# Substitutions in a minibinder against an Endozoicomonas RelE/ParE toxin

The target is a type II toxin-antitoxin system RelE/ParE family toxin from Endozoicomonas.

Target sequence: MGSVMSANYTVRQKAQEDVASIWLYTAGQWGEEQADRYLKKIRDKFEWLADNPRAGQRRKDIDPDIYGTPVGIHLILYDVIDEQPDIIAVIHQSSDVKNWLKAR

Starting binder sequence: MKLSKKDRRALRPWLKIIEHALDKIEEEVGEDVSEEEYDERLFRYAYANARVFMFLAGVTDPDPIMKAAEKRLDRVIAKRRAARAASSSASAQ

Structure prediction before any mutation:
């Protein structure tokens, strides 16, 4: 049952806050229309992951169950629970993942 | 703009998100900024959280809900500012 009709995923509160910070920064730099477009890009990637939950790069260097996949200049970190992605964080690609783990 | 009863019921989960966002950002903002700048930072952060939540939840017409959320956010921030002022003047310094 690969790419079926509906996308099923969850977004943890920390990941929602990450996306909110991205929206706020982008809106301040380029206006709200651009921030909404980038937000749509992020949401489209979440929906794509729902259809392709194991398509991200396994991040065993971080945690055995974590995957990463890029969107724009950010990295989506997620695990797969019951064949559905559970979005943990959305961080800058330049961010040190070890520091992210300590801050969590 | 008048918010329907259906929209007010849908707003409640987003108001909880706003209150959590305010608690979070207050831990991060230093106390050397003016009260006006402090409140502006609180507003902008909570607004962004509410907007993103609605977008991720698939809300198709967010503007009326965001306007109601802005009014509620203004009231919450004003109440928090008044509580800070009352605590500062009433407590030992």
């Amino acid at each position: 049952m690969g790419s079926v009709m509906s996308a099923n995923y969850t977004v943890r509160q920390k990941a929602q806050e990450d996306v909110a910070s991205i929206w706020l920064y982008t809106a301040g730099q380029w206006g709200e229309e651009q921030a909404d477009r980038y937000l749509k890009k992020i949401r489209d990637k979440f929906e794509w992951l729902a259809d392709n939950p194991r398509a991200g790069q396994r991040r065993k260097d971080i945690d055995p169950d974590i995957y990463g996949t890029p969107v724009g200049i950010h990295l989506i970190l997620y695990d797969v629970i019951d064949e559905q992605p559970d979005i943990i964080a959305v961080i800058h690609q330049s961010s040190d993942v070890k520091n992210w783990l300590k801050a969590r | 703009m008048k918010l329907s009863k259906k929209d007010r019921r849908a707003l409640r989960p987003w108001l909880k998100i706003i209150e959590h966002a305010l608690d979070k950002i207050e831990e991060e903002v230093g106390e050397d900024v003016s009260e006006e700048e402090y409140d502006e930072r609180l507003f902008r952060y909570a607004y962004a959280n509410a907007r993103v939540f609605m977008f991720l939840a698939g809300v198709t017409d967010p503007d009326p809900i965001m306007k109601a959320a802005e009014k509620r956010l203004d009231r919450v921030i004003a109440k928090r500012r008044a509580a800070r002022a009352a605590s500062s003047s009433a407590s030992a310094q």

All structures and effects on binding described here come from computation, not experiment.

## Y45W, R51H, V52L and F53G

The first variant changes the binder's second helix: Y to W at position 45, R to H at 51, V to L at 52 and F to G at 53. Y45 grazes target E17, S21 and L24, while R51 lies against target W23 and forms a salt bridge with D36. V52 nestles among target V19, A20, W23 and L39, and F53 meets Q16.

Relative to the baseline, here the starting design, this variant is predicted to bind far worse and is dropped. No reliable complex emerges. Losing the positive charge, crowding the valine's site or loosening the helix with glycine could each contribute.

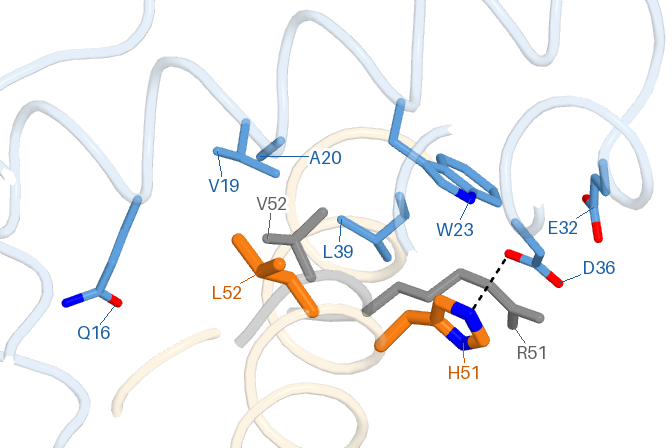
V52L and R51H near target V19, A20, W23, D36 and L39, with old side chains gray, new ones orange and target residues blue. Dashes in these pictures mark polar contacts in a single prediction; only those that persist from model to model count as bonds in the text.

## Y45I, Y47W, N49Y and V52L

The substitutions are Y to I at position 45, Y to W at 47, N to Y at 49 and V to L at 52. Binder Y45 is at the interface's edge, Y47 rests on target W23, and N49 and V52 both touch target A20.

In this binder, the set sharply reduces predicted binding and is discarded. The model finds no convincing placement. Most of the new side chains are larger, so crowding around target A20 and W23 is plausible, though no single substitution can be blamed.

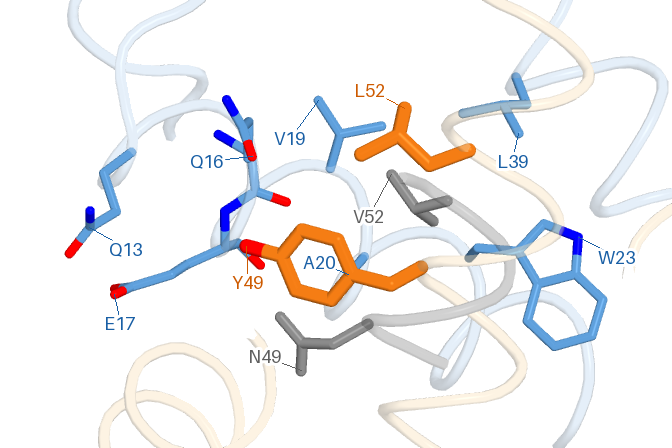
V52L and N49Y beside target Q16, V19, A20, W23 and L39.

## E70A

This variant changes E to A at position 70, in the binder's third helix, where the glutamate has no lasting contact with the target.

The substitution is roughly neutral for predicted binding, and the baseline stands. Alanine also stays clear of the target, suggesting that this charge plays little part in recognition.

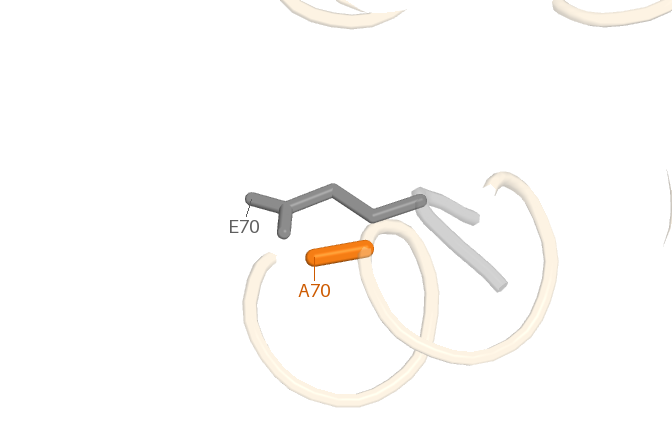
E70A, with no target residue near enough to draw.

## F53Q and L56H

Two hydrophobic binder residues become polar: F to Q at position 53 and L to H at 56. F53 contacts target Q16, and L56 sits against target R43 and F46.

The computed effect on binding is strongly detrimental, and neither substitution is kept. The binding mode becomes uncertain. Polar groups are costly to bury without hydrogen-bond partners, which may matter especially beside the ring of target F46.

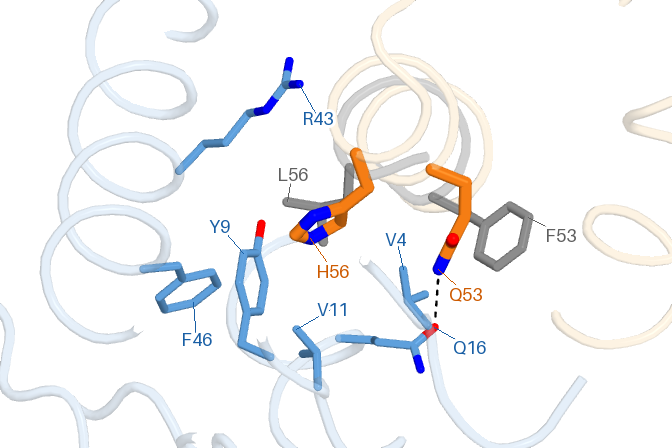
L56H and F53Q with target V4, V11, Q16, R43 and F46.

## R51E

The substitution R to E at position 51 reverses the charge of the binder residue that lies on target W23 and pairs with D36.

Under this substitution, predicted binding is much worse, with no dependable pose, so arginine stays. Glutamate cannot form the salt bridge and would probably be repelled by target D36 and nearby E32. Because it is the only change, it shows how sensitive the modelled complex is to this position.

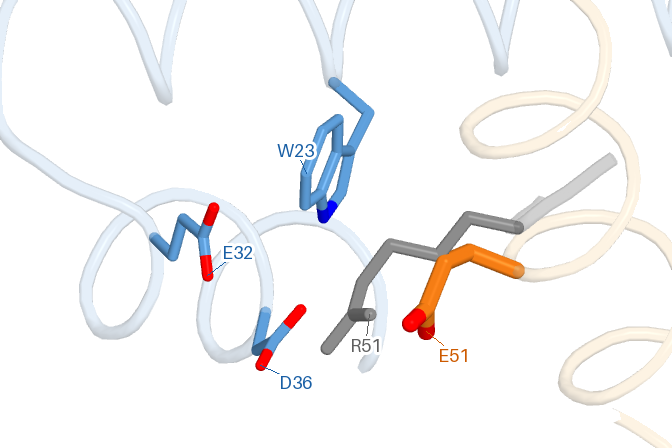
R51E beside target W23, E32 and D36.

## K24R and R51K

Here the binder has K to R at position 24, in its first helix, and R to K at 51. K24 only brushes target E17, while R51 engages target W23 and D36.

Carrying both, the binder is expected to attach about as firmly as before, and the baseline is unchanged. K51 keeps arginine's contacts, R24 forms a salt bridge with target E17, and binder H20 also settles against E17. Binder V52 loses touch with target W23. Lysine seems an adequate replacement at 51, probably because it too carries a positive charge on a long aliphatic stem.

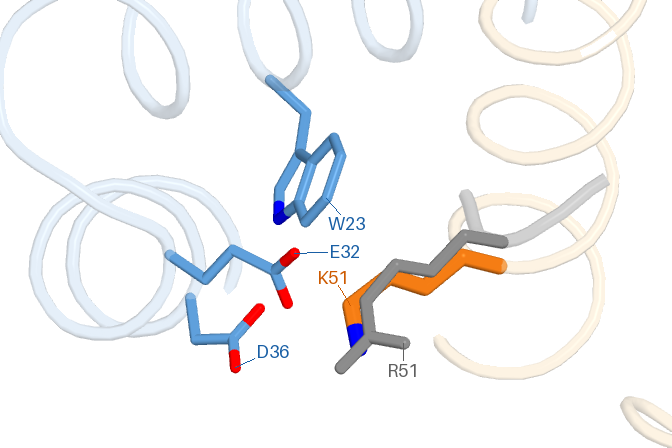
R51K with target W23, E32 and D36.

## W14F

The substitution W to F at position 14 shrinks an aromatic residue in the binder's first helix that makes no persistent contact with the target.

Relative to the baseline, the variant is predicted to bind better, and it becomes the new baseline. F14 makes no persistent contact either, so the contacts do not explain the gain. An indirect effect on how the binder's helices fit together is possible.

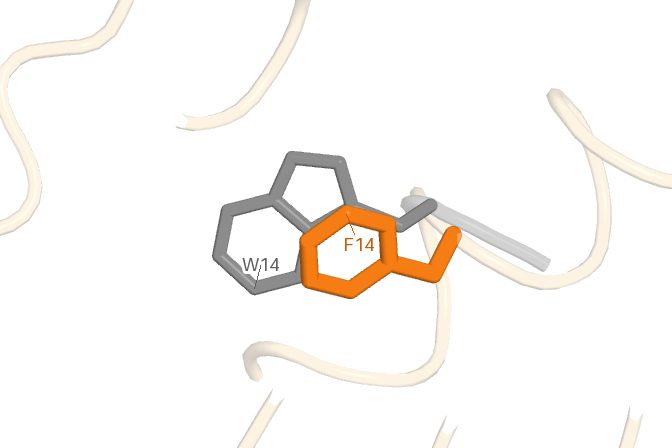
W14F, with no target residue within drawing range.

## N49Q

The substitution N to Q at position 49 adds a methylene group to a binder side chain that rests on target A20.

In this binder, it reduces predicted binding and is not retained. Q49 still touches A20 and gains no new partner. The longer amide may sit less comfortably here, but the contacts offer no clear cause.

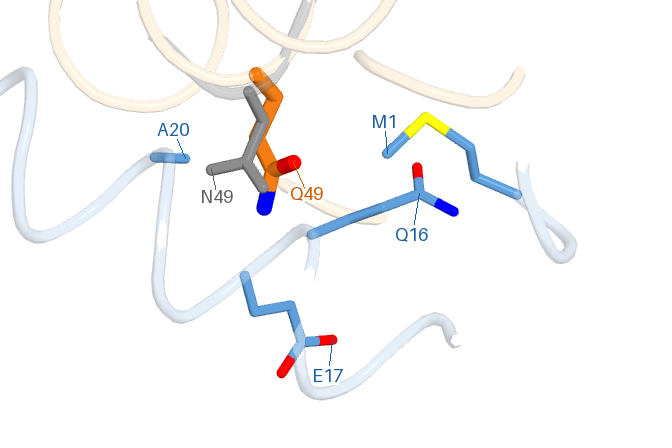
N49Q near target M1, Q16, E17 and A20.

## H20D, N49R, A68I and S91P

This variant combines H to D at position 20, N to R at 49, A to I at 68 and S to P at 91. Binder H20 hydrogen-bonds to target Q13 and E17, and N49 touches target A20. A68 and S91, in the third helix, have no regular target partner.

The combination is about neutral for predicted binding and is not adopted. D20 gives up the histidine's contacts, R49 reaches target E17 as well as A20, and I68 and P91 remain outside the interface. Arginine beside acidic E17 may offset a loss at position 20. Evidently a longer side chain at 49 can be accommodated in some settings.

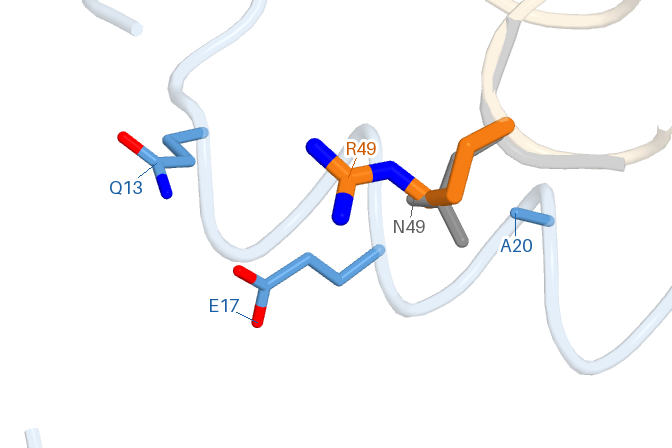
N49R with target Q13, E17 and A20.

## R44K, F53T, F55N and L56Y

The substitutions are R to K at position 44, F to T at 53, F to N at 55 and L to Y at 56. In the current baseline, binder R44 skims target L24 and F53 contacts target V4. F55 lies across target L39, K40 and R43, with a backbone hydrogen bond to R43, and L56 fits among target V4, V11, R43 and F46.

The effect on predicted binding is severely detrimental, and the baseline holds. No trustworthy complex is obtained. Replacing both phenylalanines with small polar residues probably removes much buried nonpolar surface, and tyrosine may be too large for the leucine's site.

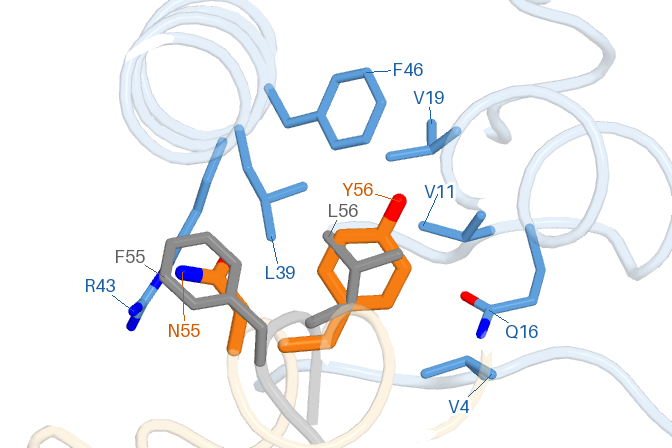
L56Y and F55N among target V4, V11, L39, R43 and F46.

## K24N, A48Y, F55E and A57I

Next come K to N at position 24, A to Y at 48, F to E at 55 and A to I at 57. Binder K24 now forms a salt bridge with target E17, and A48 sits against target A20 and W23. F55 covers target L39, K40 and R43, while A57 lightly touches target V4.

Under these substitutions, computed binding is far worse, and all are dropped. The binder has no well-defined placement. Although target K40 and R43 are positive, glutamate would poorly replace a ring lying along their nonpolar stems. Added bulk at 48 and the missing charge at 24 are equally possible causes.

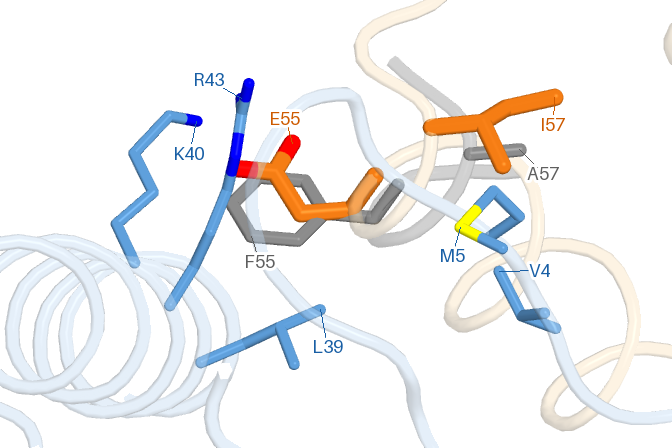
F55E and A57I near target V4, M5, L39, K40 and R43.

## A48L

This variant changes only A to L at position 48, where the binder's methyl group meets target A20 and W23.

Carrying leucine, the binder is expected to attach much less firmly, so alanine remains. The model cannot settle on a complex. The helices probably approach too closely here to admit a larger side chain, even a hydrophobic one, which would also fit the result with tyrosine.

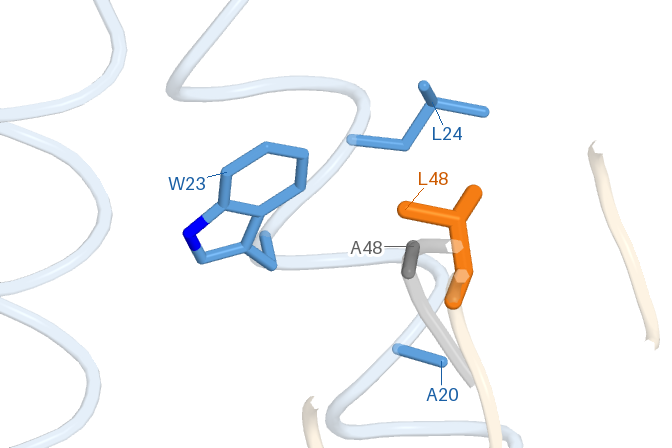
A48L facing target A20, W23 and L24.

## H20E

The substitution H to E at position 20 replaces the binder residue that hydrogen-bonds to target Q13 and E17.

Relative to the baseline, the variant is predicted to bind worse and is set aside. E20 keeps only a glancing contact with Q13. Lost hydrogen bonds and a negative charge near target E17 are likely reasons. Aspartate was tolerated here earlier, but alongside other substitutions that may have masked a cost.

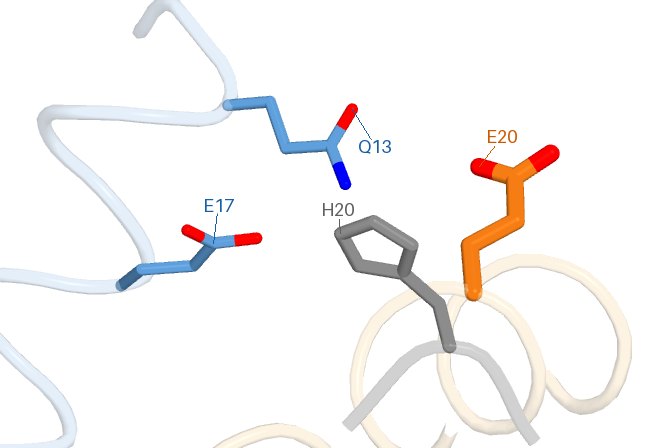
H20E beside target Q13 and E17.

## R51K, P62L, D74P and V76A

The variant carries R to K at position 51, P to L at 62, D to P at 74 and V to A at 76. Binder R51 contacts target W23 and D36, while the others lie in the third helix without sustained target contacts.

In this binder, the set boosts predicted binding, and all four substitutions enter the baseline. K51 stays on W23 and forms salt bridges with both target E32 and D36, and the other new residues remain off the interface. The added pairing may help, but lysine brought no gain when combined with K24R, so changes within the third helix may also matter.

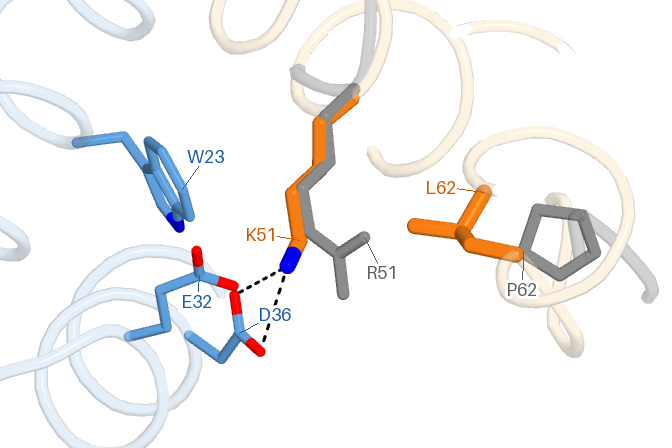
R51K and P62L, with target W23, E32 and D36 drawn.

## A48I, N49D, V52A and A57Y

These substitutions are A to I at position 48, N to D at 49, V to A at 52 and A to Y at 57. Binder A48 touches target A20, W23 and L24, and N49 rests on A20 while hydrogen-bonding to target Q16. V52 fills the space among target V19, A20, W23 and L39, and A57 grazes target V4.

The set is highly unfavorable for predicted binding and is discarded. No credible pose results. Given the outcome with leucine, isoleucine at 48 might be enough to explain this, though alanine at 52 could also leave a cavity.

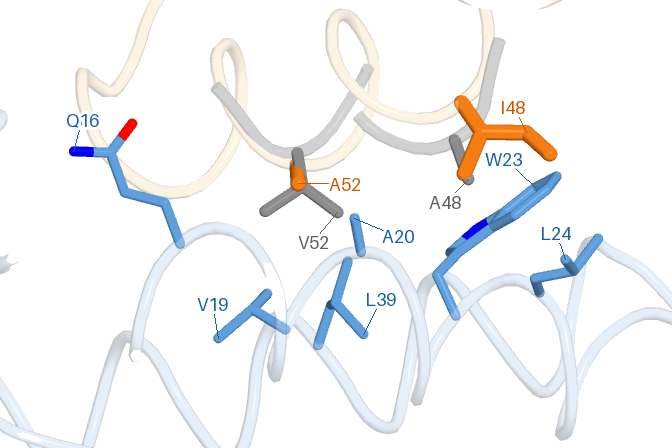
V52A and A48I with target V19, A20, W23, L24 and L39.

## R44G and A57Q

The binder's second helix receives R to G at position 44 and A to Q at 57. R44 leans on target L24, and A57 is in marginal contact with target V4.

The computed effect on binding is favorable, and the pair joins the baseline. G44 hardly reaches L24, while Q57 brushes target V4 and M5. Binder A48 loses its contact with L24, as does V52 with target W23. These contacts do not account for the gain. The helix may sit slightly differently, but neither substitution is tested alone.

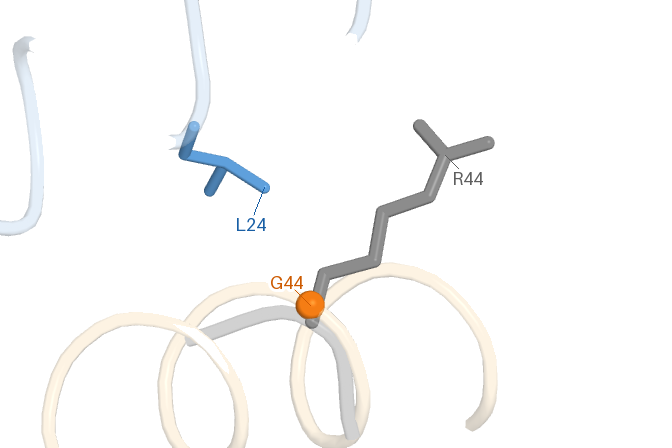
R44G beside target L24.

## K2P

The substitution K to P at position 2 lies in the binder's N-terminal loop, which has no stable contact with the target at this position.

Under this substitution, predicted binding is essentially unaffected, and the baseline keeps lysine. Proline also finds no target partner, and its rigidity probably matters little so near the chain's end.

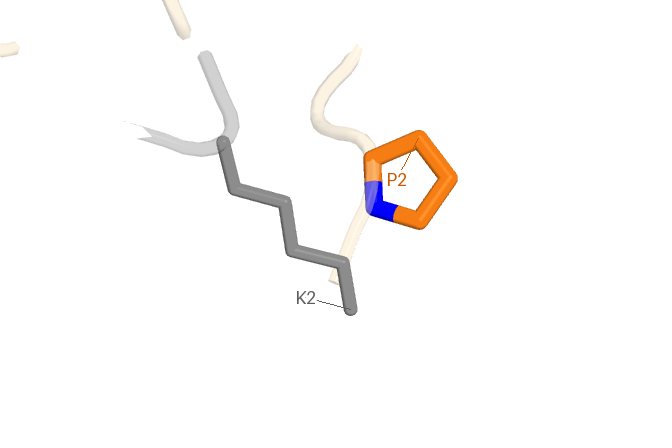
K2P, with the old binder superposed on the new pose and no target residue close enough to show.

## K24R and N49Q

This variant pairs K to R at position 24 with N to Q at 49. Binder K24 lies against target E17 and forms a salt bridge with it, while N49 touches target A20.

Carrying the pair, the binder is expected to attach less firmly, and neither is kept. R24 preserves the salt bridge without lysine's close packing, and Q49 touches E17 as well as A20. Binder L56 and Q57 gain contacts with target V11 and V4, respectively. Glutamine is the likelier cause, since it lowered predicted binding alone, and the added contacts do not compensate.

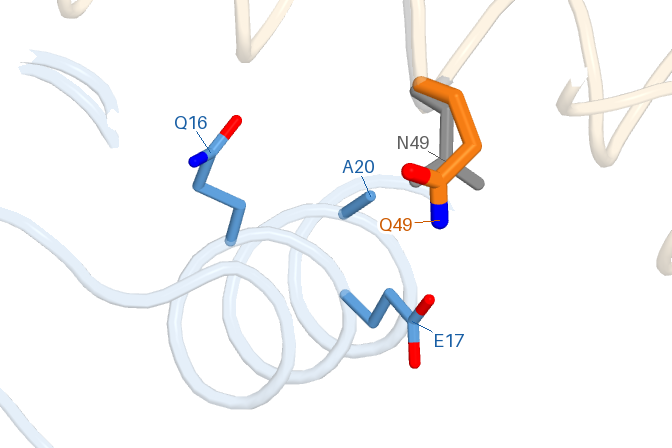
N49Q with target Q16, E17 and A20.

## A46G and A85R

The substitutions are A to G at position 46, in the binder's second helix, and A to R at 85, in its third. Neither alanine regularly touches the target.

Relative to the baseline, the variant is predicted to bind worse and is not carried forward. Neither new residue engages the target, although binder N49 gains hydrogen bonding to target Q16 and binder V52 also meets Q16. Glycine may destabilize the main binding helix, but this is uncertain, since glycine at 44 was part of a favorable pair.

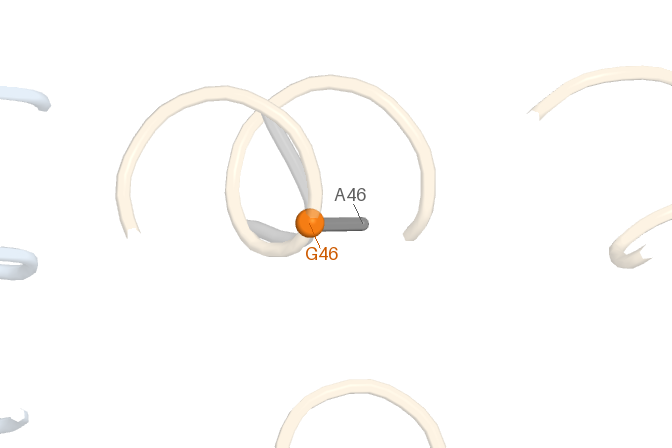
A46G, with no target residue near enough to appear.

## The final design

The best design carries W14F, R44G, R51K, A57Q, P62L, D74P and V76A. It is predicted to bind far better than the starting design, with a confidently modelled interface.

Final binder sequence: MKLSKKDRRALRPFLKIIEHALDKIEEEVGEDVSEEEYDERLFGYAYANAKVFMFLQGVTDLDPIMKAAEKRLPRAIAKRRAARAASSSASAQ

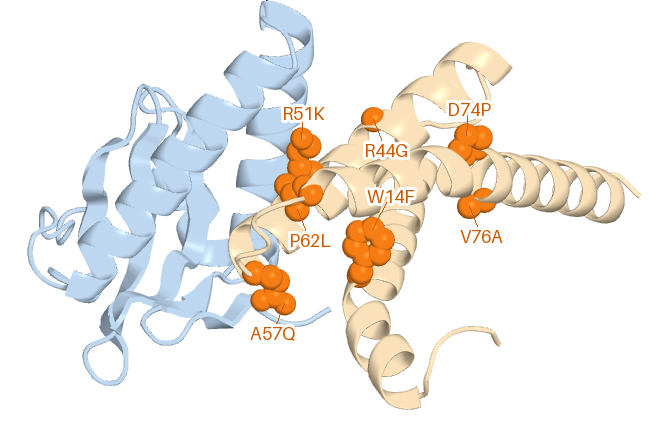
The final complex, with the target pale blue, the binder pale orange and side chains that differ from the start as orange spheres.

## What the predictions favor against this target

The binder's second helix carries most of the interface. The clearest preferences are a small residue at position 48, where alanine faces target A20 and W23, and a long, positive one at 51, where lysine or arginine lies on W23 and pairs with target D36. Bulk at 48 and negative charge at 51 are best avoided.

The predictions also favor keeping the hydrophobic stretch: binder V52 against target V19, A20 and L39; F53 against V4; F55 across L39, K40 and R43; and L56 against V4, R43 and F46. Binder Y47 adds an aromatic contact with target W23. Every variant altering these residues is predicted to bind far worse, although each involves several substitutions, so their individual requirements are less certain.

At the polar edge, asparagine is preferred to glutamine at binder position 49, and histidine to glutamate at 20, where it hydrogen-bonds to target Q13. Binder K24 supplies a positive partner for target E17, and I17 and H20 rest on target M1. The predicted gains come from variants that preserve this arrangement while changing residues at its margins or outside it, where contacts alone are a poor guide to the outcome.